Interviewer: The target is a bacterial DUF433 domain-containing protein: MQLEDAVWVDPGRMSGVPCFRGTRLPVQQLFDWIEDGVPLDEFLRDFQVDRRAATAVLRAGASAVCAAATRDPNCSADS

The starting nanobody, numbered sequentially like the target: QVQLQESGGGLVQAGGSLRLSCAASGRVRGLWAVGWFRKAPGKEREFVAAIDLFLGDIYYADSVKGRFAFSRDNAKNTVYLQMNSLKPEDTAVYYCVAADVNNDDDDPFGDLAYWGQGTQVTVSS

Backbone model:
Amino acid sequence: MQLEDAVWVDPGRMSGVPCFRGTRLPVQQLFDWIEDGVPLDEFLRDFQVDRRAATAVLRAGASAVCAAATRDPNCSADS
Amino acid sequence: QVQLQESGGGLVQAGGSLRLSCAASGRVRGLWAVGWFRKAPGKEREFVAAIDLFLGDIYYADSVKGRFAFSRDNAKNTVYLQMNSLKPEDTAVYYCVAADVNNDDDDPFGDLAYWGQGTQVTVSS
């Protein structure tokens, strides 16, 4: 699943913050809950998020870290 | 899956104050907004106040702005409506309402929202 299939942005939805597509759930919530120690499966069930969508967001985040740390915009994280 | 229970209603003289509570139970993690509506006899149900639970923005109807204050206690899954400087026209049944993140309706507090049973507020002159 591509990031564009998992996330949507609209100025009239949640003040323009990115949300999981089809919802008003900010994608930042995935990171906040995992950081607080909530297992991914619990997050997916509680918010009714497709695992493929959550994985797309996590992979994009990892690639962003990779690109920033290596100063290579083509850097991407595997797994 | 979410139950809402209002409390704190009653009879009060004009100029008085009341504090309404709404306790949420069940799958509360999926809520993105909580608010208050009121219904008076012979009038349409009207919006009073609401909060966006993720962004923290609070909204008030013009008729209550400056007199009512919305707050929340996340540890108790409870929101409050402090009603000051009450007027006879504030007399109504006050309903707590909550919206789920998976409800992308243009009206977040429509048919797919969770509604409480209501609490009566009566303001005498």
């Amino acid at each position: 699943m591509q990031l564009e299939d998992a996330v949507w942005v609209d100025p009239g939805r949640m003040s323009g913050v990115p949300c999981f597509r089809g919802t008003r759930l900010p994608v930042q919530q995935l990171f906040d809950w995992i950081e607080d120690g909530v297992p991914l499966d619990e997050f997916l069930r509680d918010f009714q998020v497709d695992r493929r969508a959550a994985t797309a967001v996590l992979r994009a985040g990892a690639s962003a870290v990779c690109a920033a740390a290596t100063r290579d915009p083509n850097c991407s994280a595997d797994s | 899956q979410v139950q809402l229970q209002e409390s704190g209603g009653g009879l009060v003289q004009a100029g008085g104050s009341l504090r309404l509570s709404c306790a949420a139970s069940g799958r509360v993690r999926g809520l993105w907004a909580v608010g208050w509506f009121r219904k008076a006899p012979g009038k349409e149900r009207e919006f009073v106040a609401a909060i966006d639970l993720f962004l923290g923005d609070i909204y008030y109807a013009d008729s209550v702005k400056g007199r009512f204050a919305f707050s929340r206690d996340n540890a108790k899954n409870t929101v409050y409506l402090q009603m000051n400087s009450l007027k006879p026209e504030d007399t109504a049944v006050y309903y707590c309402v909550a919206a789920d993140v998976n409800n992308d309706d243009d009206d977040p507090f429509g048919d797919l929202a969770y509604w409480g049973q209501g609490t009566q507020v009566t303001v005498s002159s």

Designer: All structures and effects on binding here are a model's predictions, not measurements.

Interviewer: With the starting nanobody as the reference, what does F54Q+N102L do?

Designer: The binder's F54, in CDR2, rests against the target's M14, L25, P26 and Q29, while N102, in CDR3, hydrogen-bonds to target Q48 and the backbone of F47. The variant is expected to reduce affinity and has no reliable pose. Glutamine may suit that largely nonpolar patch poorly, and leucine's side chain cannot hydrogen-bond, so either could be responsible.

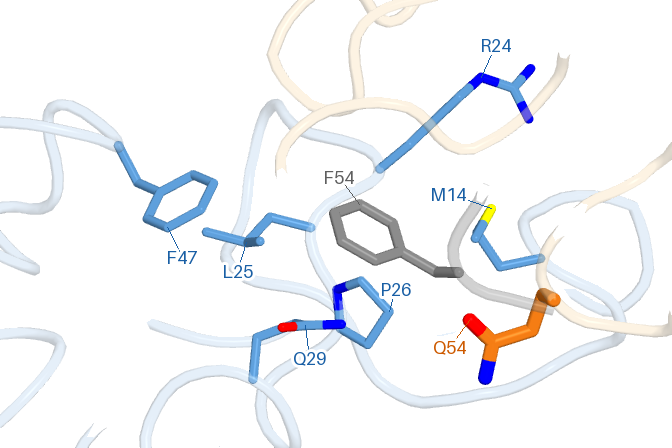
F54Q near target M14, L25, P26 and Q29, with the old side chain gray, the new one orange and target residues blue. These views use one predicted model apiece and draw its polar contacts as dashes; the text goes by what most predictions agree on, which may be fewer bonds.

Interviewer: What about F54N+N103Q?

Designer: The same phenylalanine changes, along with CDR3's N103, which only grazes target R24. Computed binding goes down, and the placement is uncertain. I suspect a small polar asparagine cannot cover the surface the ring does, though N103Q may contribute.

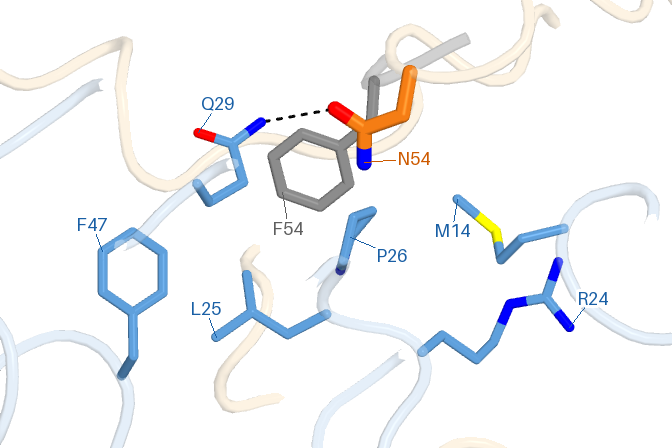
F54N beside target M14, L25, P26 and Q29.

Interviewer: And F54W+N103Y?

Designer: Larger aromatic side chains replace the ring on the M14 patch and the asparagine near R24. This is predicted to be damaging, with no dependable pose. Being aromatic may not suffice at 54: tryptophan could be too bulky, or the tyrosine could be the problem.

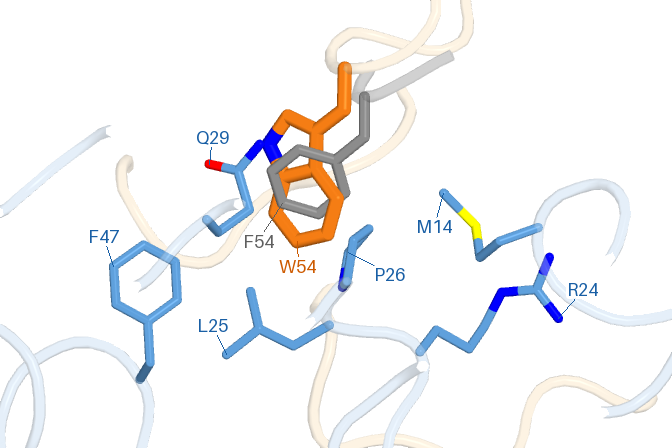
F54W with target M14, L25, P26 and Q29.

Interviewer: How does F54R+D105E fare?

Designer: It puts a charge where F54 meets the target and lengthens CDR3's D105, which brushes target R24. Computed binding falls, and the model cannot place the nanobody with confidence. Burying arginine against methionine, leucine and proline is plausibly costly. Every F54 replacement so far comes with another mutation, though, so the case for phenylalanine is indirect.

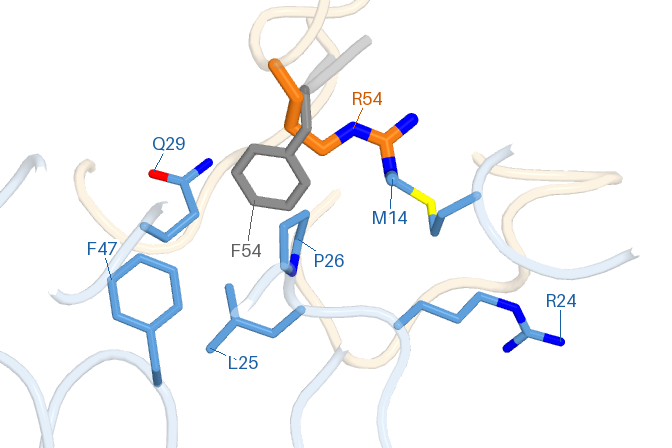
F54R among target M14, L25, P26 and Q29.

Interviewer: What happens with R29V?

Designer: The binder's R29, in CDR1, lies against target W33 and D46 and forms salt bridges with E42 and D46. The mutation is predicted to be tolerated, with essentially no change, and the reference stays. Valine still touches W33 and D46 and adds F47, so nonpolar packing may make up for the lost charge pairing.

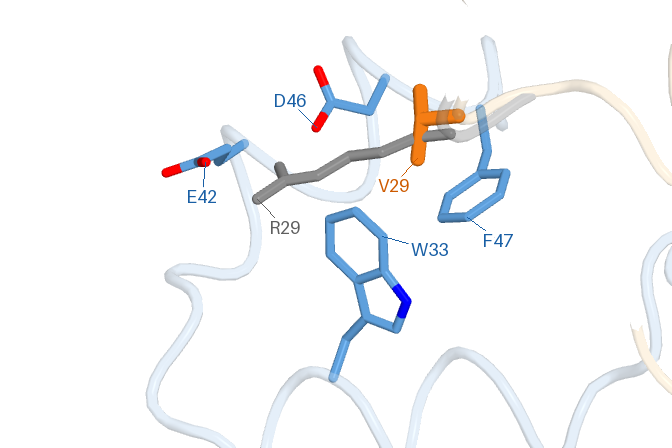
R29V near target W33, E42, D46 and F47.

Interviewer: What about R27P+L55P?

Designer: R27, in CDR1, hydrogen-bonds to the backbone of target D46, and L55, in CDR2, leans on target M14. The pair is expected to reduce affinity, and no clear binding arrangement emerges. Proline cannot donate a hydrogen bond and restricts the backbone, so it might distort either loop.

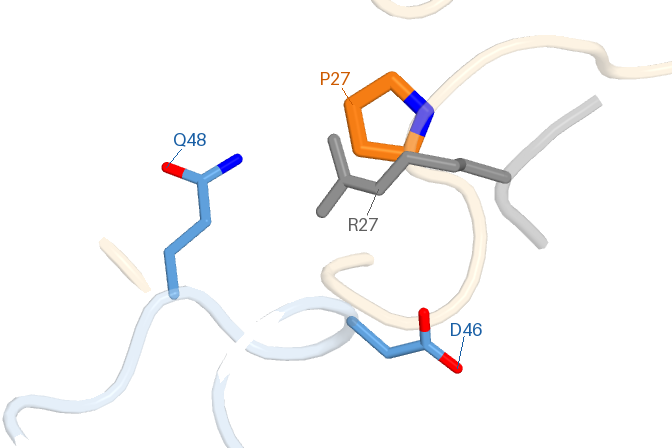
R27P beside target D46 and Q48.

Interviewer: And G30A?

Designer: G30, in CDR1, only skims target D46 and F47. Computed binding stays about level, so the reference is unchanged. Alanine makes the same faint contacts, although the binder's N102 loses its hydrogen bond to Q48. There seems to be room for a methyl group, but little for it to gain.

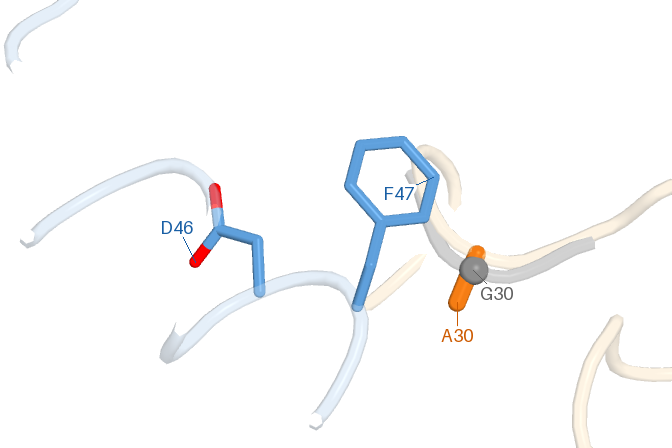
G30A next to target D46 and F47.

Interviewer: What does W32V+D52H do?

Designer: CDR1's W32 sits against target M14 and R24, and CDR2's D52 also contacts M14. The variant is predicted to be damaging and lacks a trustworthy pose. Valine could leave a gap where the broad indole lies, or histidine could crowd the methionine.

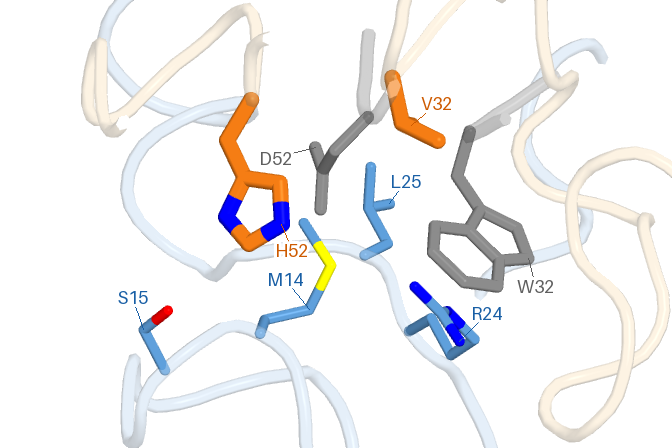
W32V+D52H around target M14 and R24.

Interviewer: How about D52M+V101Q?

Designer: Besides D52 on M14, this changes CDR3's V101, which packs against target L25 and forms a backbone-to-backbone hydrogen bond with R24. Computed binding goes down, without a settled pose. Glutamine retains the backbone atoms, but its polar tip may be unwelcome beside leucine. The effect of D52M cannot be separated out.

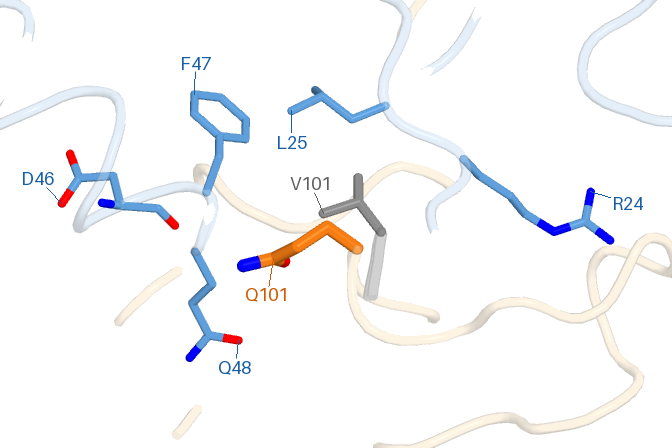
V101Q, laid onto the earlier design's pose, near target R24, L25 and F47.

Interviewer: And R29V+V101I?

Designer: This revisits R29, with its salt bridges to target E42 and D46, and enlarges the valine on L25 by a carbon. It is expected to enhance affinity and becomes the reference. V29 packs against D46, while I101 keeps the backbone bond and now packs against R24 and F47 as well as L25. Since R29V alone is neutral, the likelier source is isoleucine filling that space more completely.

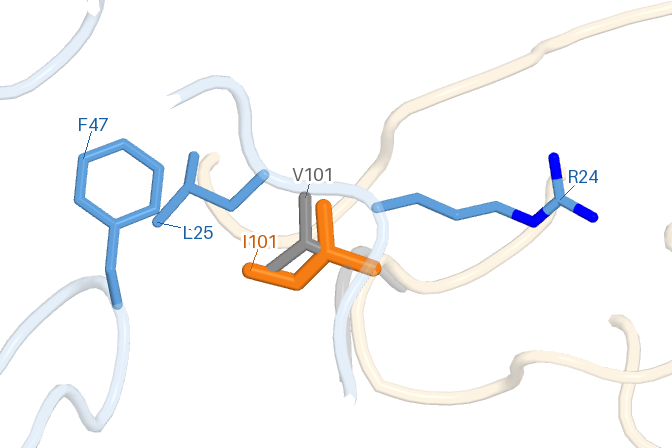
V101I with target R24, L25 and F47.

Interviewer: From there, what does N102Y do?

Designer: In this reference, the binder's N102 has only glancing contact with target G22, T23 and Q48. The mutation is predicted to be advantageous and is carried forward. Tyrosine packs against T23 and Q48 and hydrogen-bonds to the backbone of F47 and Q48. Its ring probably supplies both surface and reach, bringing a polar group to backbone atoms that asparagine no longer engages.

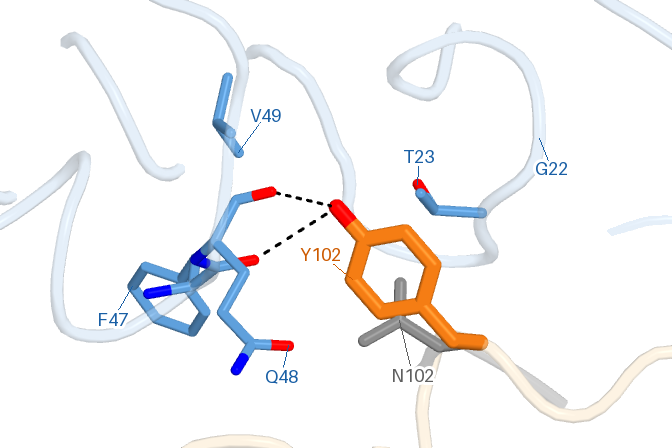
N102Y near target T23, F47 and Q48.

Interviewer: What about D52P+I101T?

Designer: D52 contacts target M14, and I101 nestles against R24, L25 and F47. Computed binding drops sharply, and the pose is unresolved. Threonine is branched like isoleucine but smaller and polar, which may weaken that packing. Proline could also bend CDR2 out of shape.

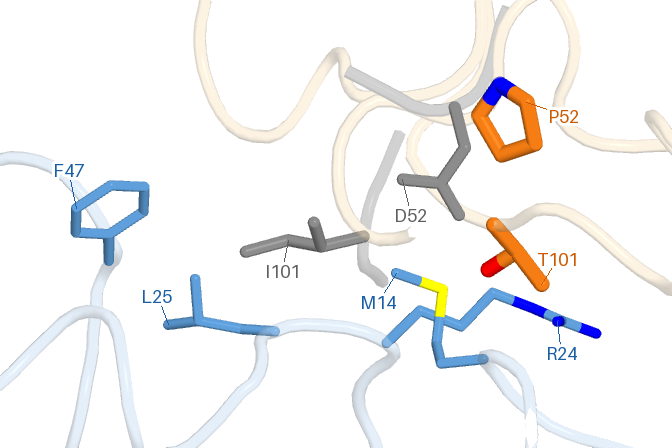
D52P+I101T, laid onto the earlier design's pose, with target M14, R24, L25 and F47.

Interviewer: And Y102G?

Designer: It removes the side chain lying on target T23 and Q48 and bonding to the F47 and Q48 backbone. That is expected to reduce affinity greatly, and no credible pose remains. As a lone mutation, it shows how much the prediction depends on this position, presumably through those contacts, though glycine may also loosen CDR3.

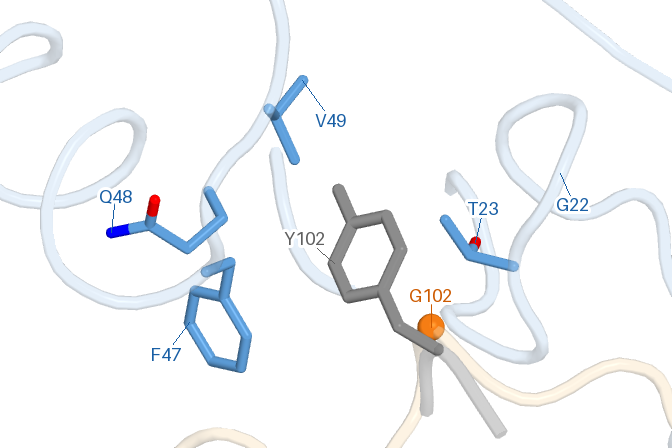
Y102G beside target T23, F47 and Q48.

Interviewer: How does W32Y+I101A fare?

Designer: Both side chains shrink: W32 on target M14 and R24, and I101 on R24, L25 and F47. The variant is predicted to be severely damaging, with its placement in doubt. Alanine would probably leave a cavity, so I cannot tell whether tyrosine alone could stand in for tryptophan.

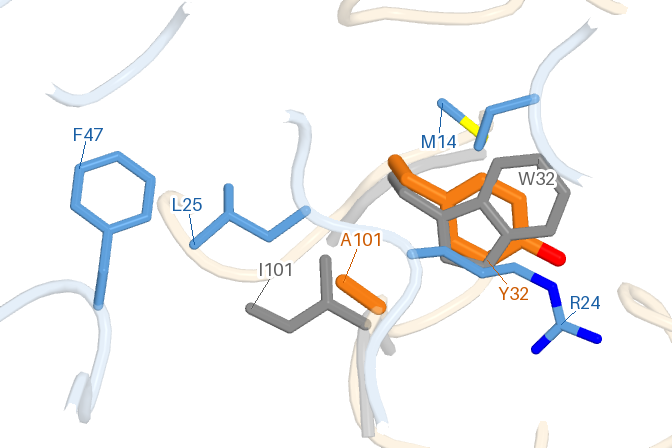
W32Y+I101A among target M14, R24, L25 and F47.

Interviewer: What happens with R27Y+L55V?

Designer: R27 bonds to the backbone of target D46 and, in this reference, also lies against Q48, while L55 contacts M14. Computed binding goes down steeply, and the model finds no convincing arrangement. Tyrosine may not reproduce arginine's flexible reach, and the shorter valine may fall short of M14.

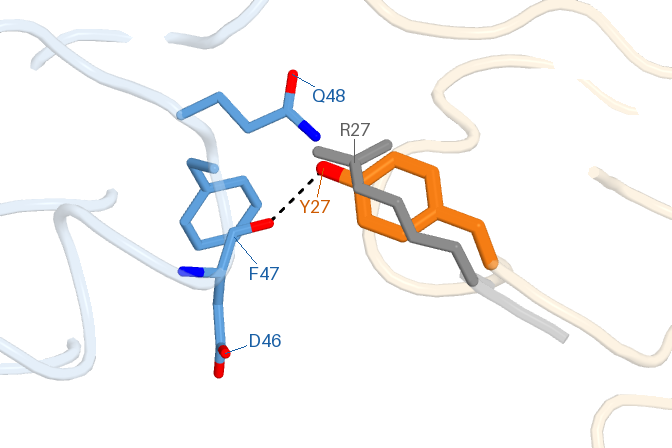
R27Y near target D46 and Q48.

Interviewer: And R27N+Y102T?

Designer: Shorter polar residues replace R27, on target D46 and Q48, and Y102, on T23, F47 and Q48. A large reduction in affinity is expected. N27 just brushes D46, T102 only skims G22, and the binder's I101 stops packing against R24. Polarity alone seems insufficient when side chains are too short to reach the target's backbone, though the loss cannot be divided between the mutations.

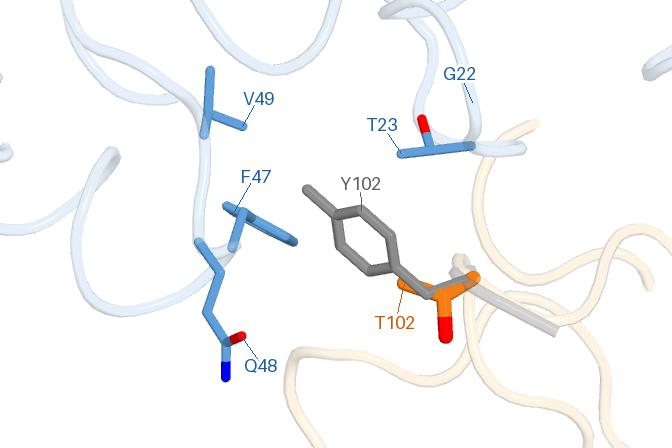
Y102T with target G22, T23, F47 and Q48.

Interviewer: What does I101V do?

Designer: It restores the original valine where isoleucine touches target R24, L25 and F47. Computed binding goes down a long way. Valine keeps the backbone bond and the packing on R24 and L25, but misses F47, and the binder's F54 also loses contact with F47. This isolates position 101 and suggests that isoleucine's extra carbon matters because it reaches that ring.

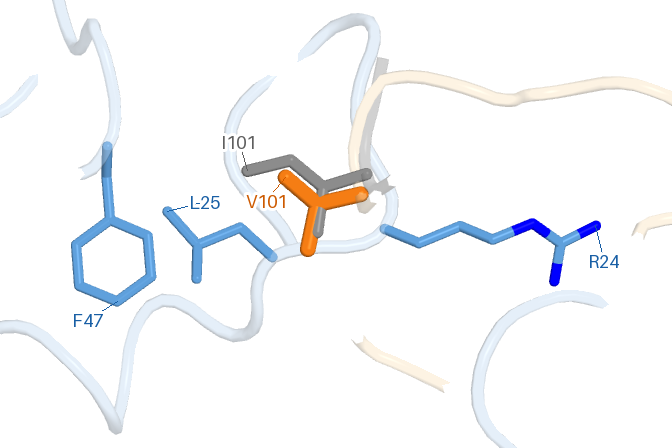
I101V beside target R24, L25 and F47.

Interviewer: What about D52N+N103D?

Designer: D52 sits against target M14, while N103 has no consistent target contact in this reference. The pair is predicted to be advantageous and becomes the reference. N52 still packs on M14, and D103 hydrogen-bonds to target R24 through its own backbone. A neutral amide may sit more comfortably beside methionine, and a negative charge may suit the arginine's surroundings, but neither mutation is tested alone.

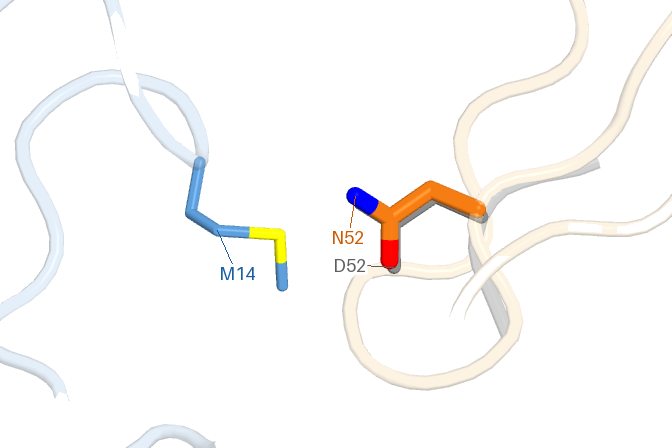
D52N next to target M14.

Interviewer: Which design is best overall?

Designer: The one carrying R29V+D52N+V101I+N102Y+N103D. Its computed binding is far better than the starting nanobody's, although the modelled interface is only moderately confident.

Its sequence is: QVQLQESGGGLVQAGGSLRLSCAASGRVVGLWAVGWFRKAPGKEREFVAAINLFLGDIYYADSVKGRFAFSRDNAKNTVYLQMNSLKPEDTAVYYCVAADIYDDDDDPFGDLAYWGQGTQVTVSS

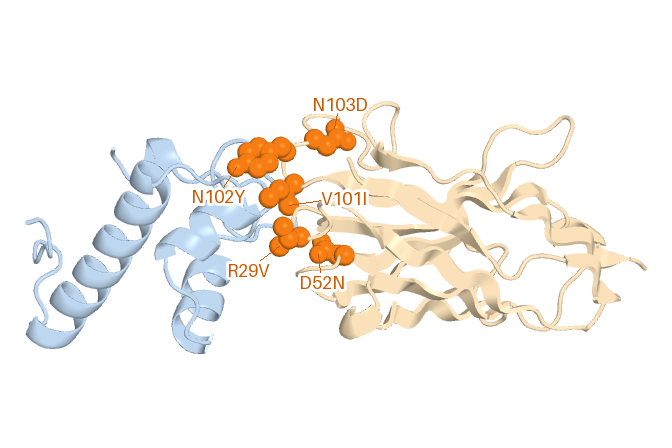
The whole final complex, with the target pale blue, the binder pale orange and side chains that differ from the start as orange spheres.

Interviewer: So what does this target want from a binder?

Designer: The clearest evidence is in CDR3. At binder position 101, the predictions favor isoleucine, nonpolar and long enough to reach target F47 while packing on L25 and pairing its backbone with R24. At 102 they favor tyrosine, which covers T23 and Q48 and bonds to the backbone of F47 and Q48.

Less directly, since the evidence comes from paired mutations, they favor keeping W32, F54 and L55 as a hydrophobic surround for target M14, and R27 as a long hydrogen-bond donor to the D46 backbone. They also favor neutral N52 together with acidic D103. Position 29 accepts valine in place of its salt-bridging arginine, and 30 accepts alanine.

The predictions argue against shrinking 101 or 102 and, more tentatively, against polar side chains at 54 or 101, extra bulk at 54, and proline at 27, 52 or 55.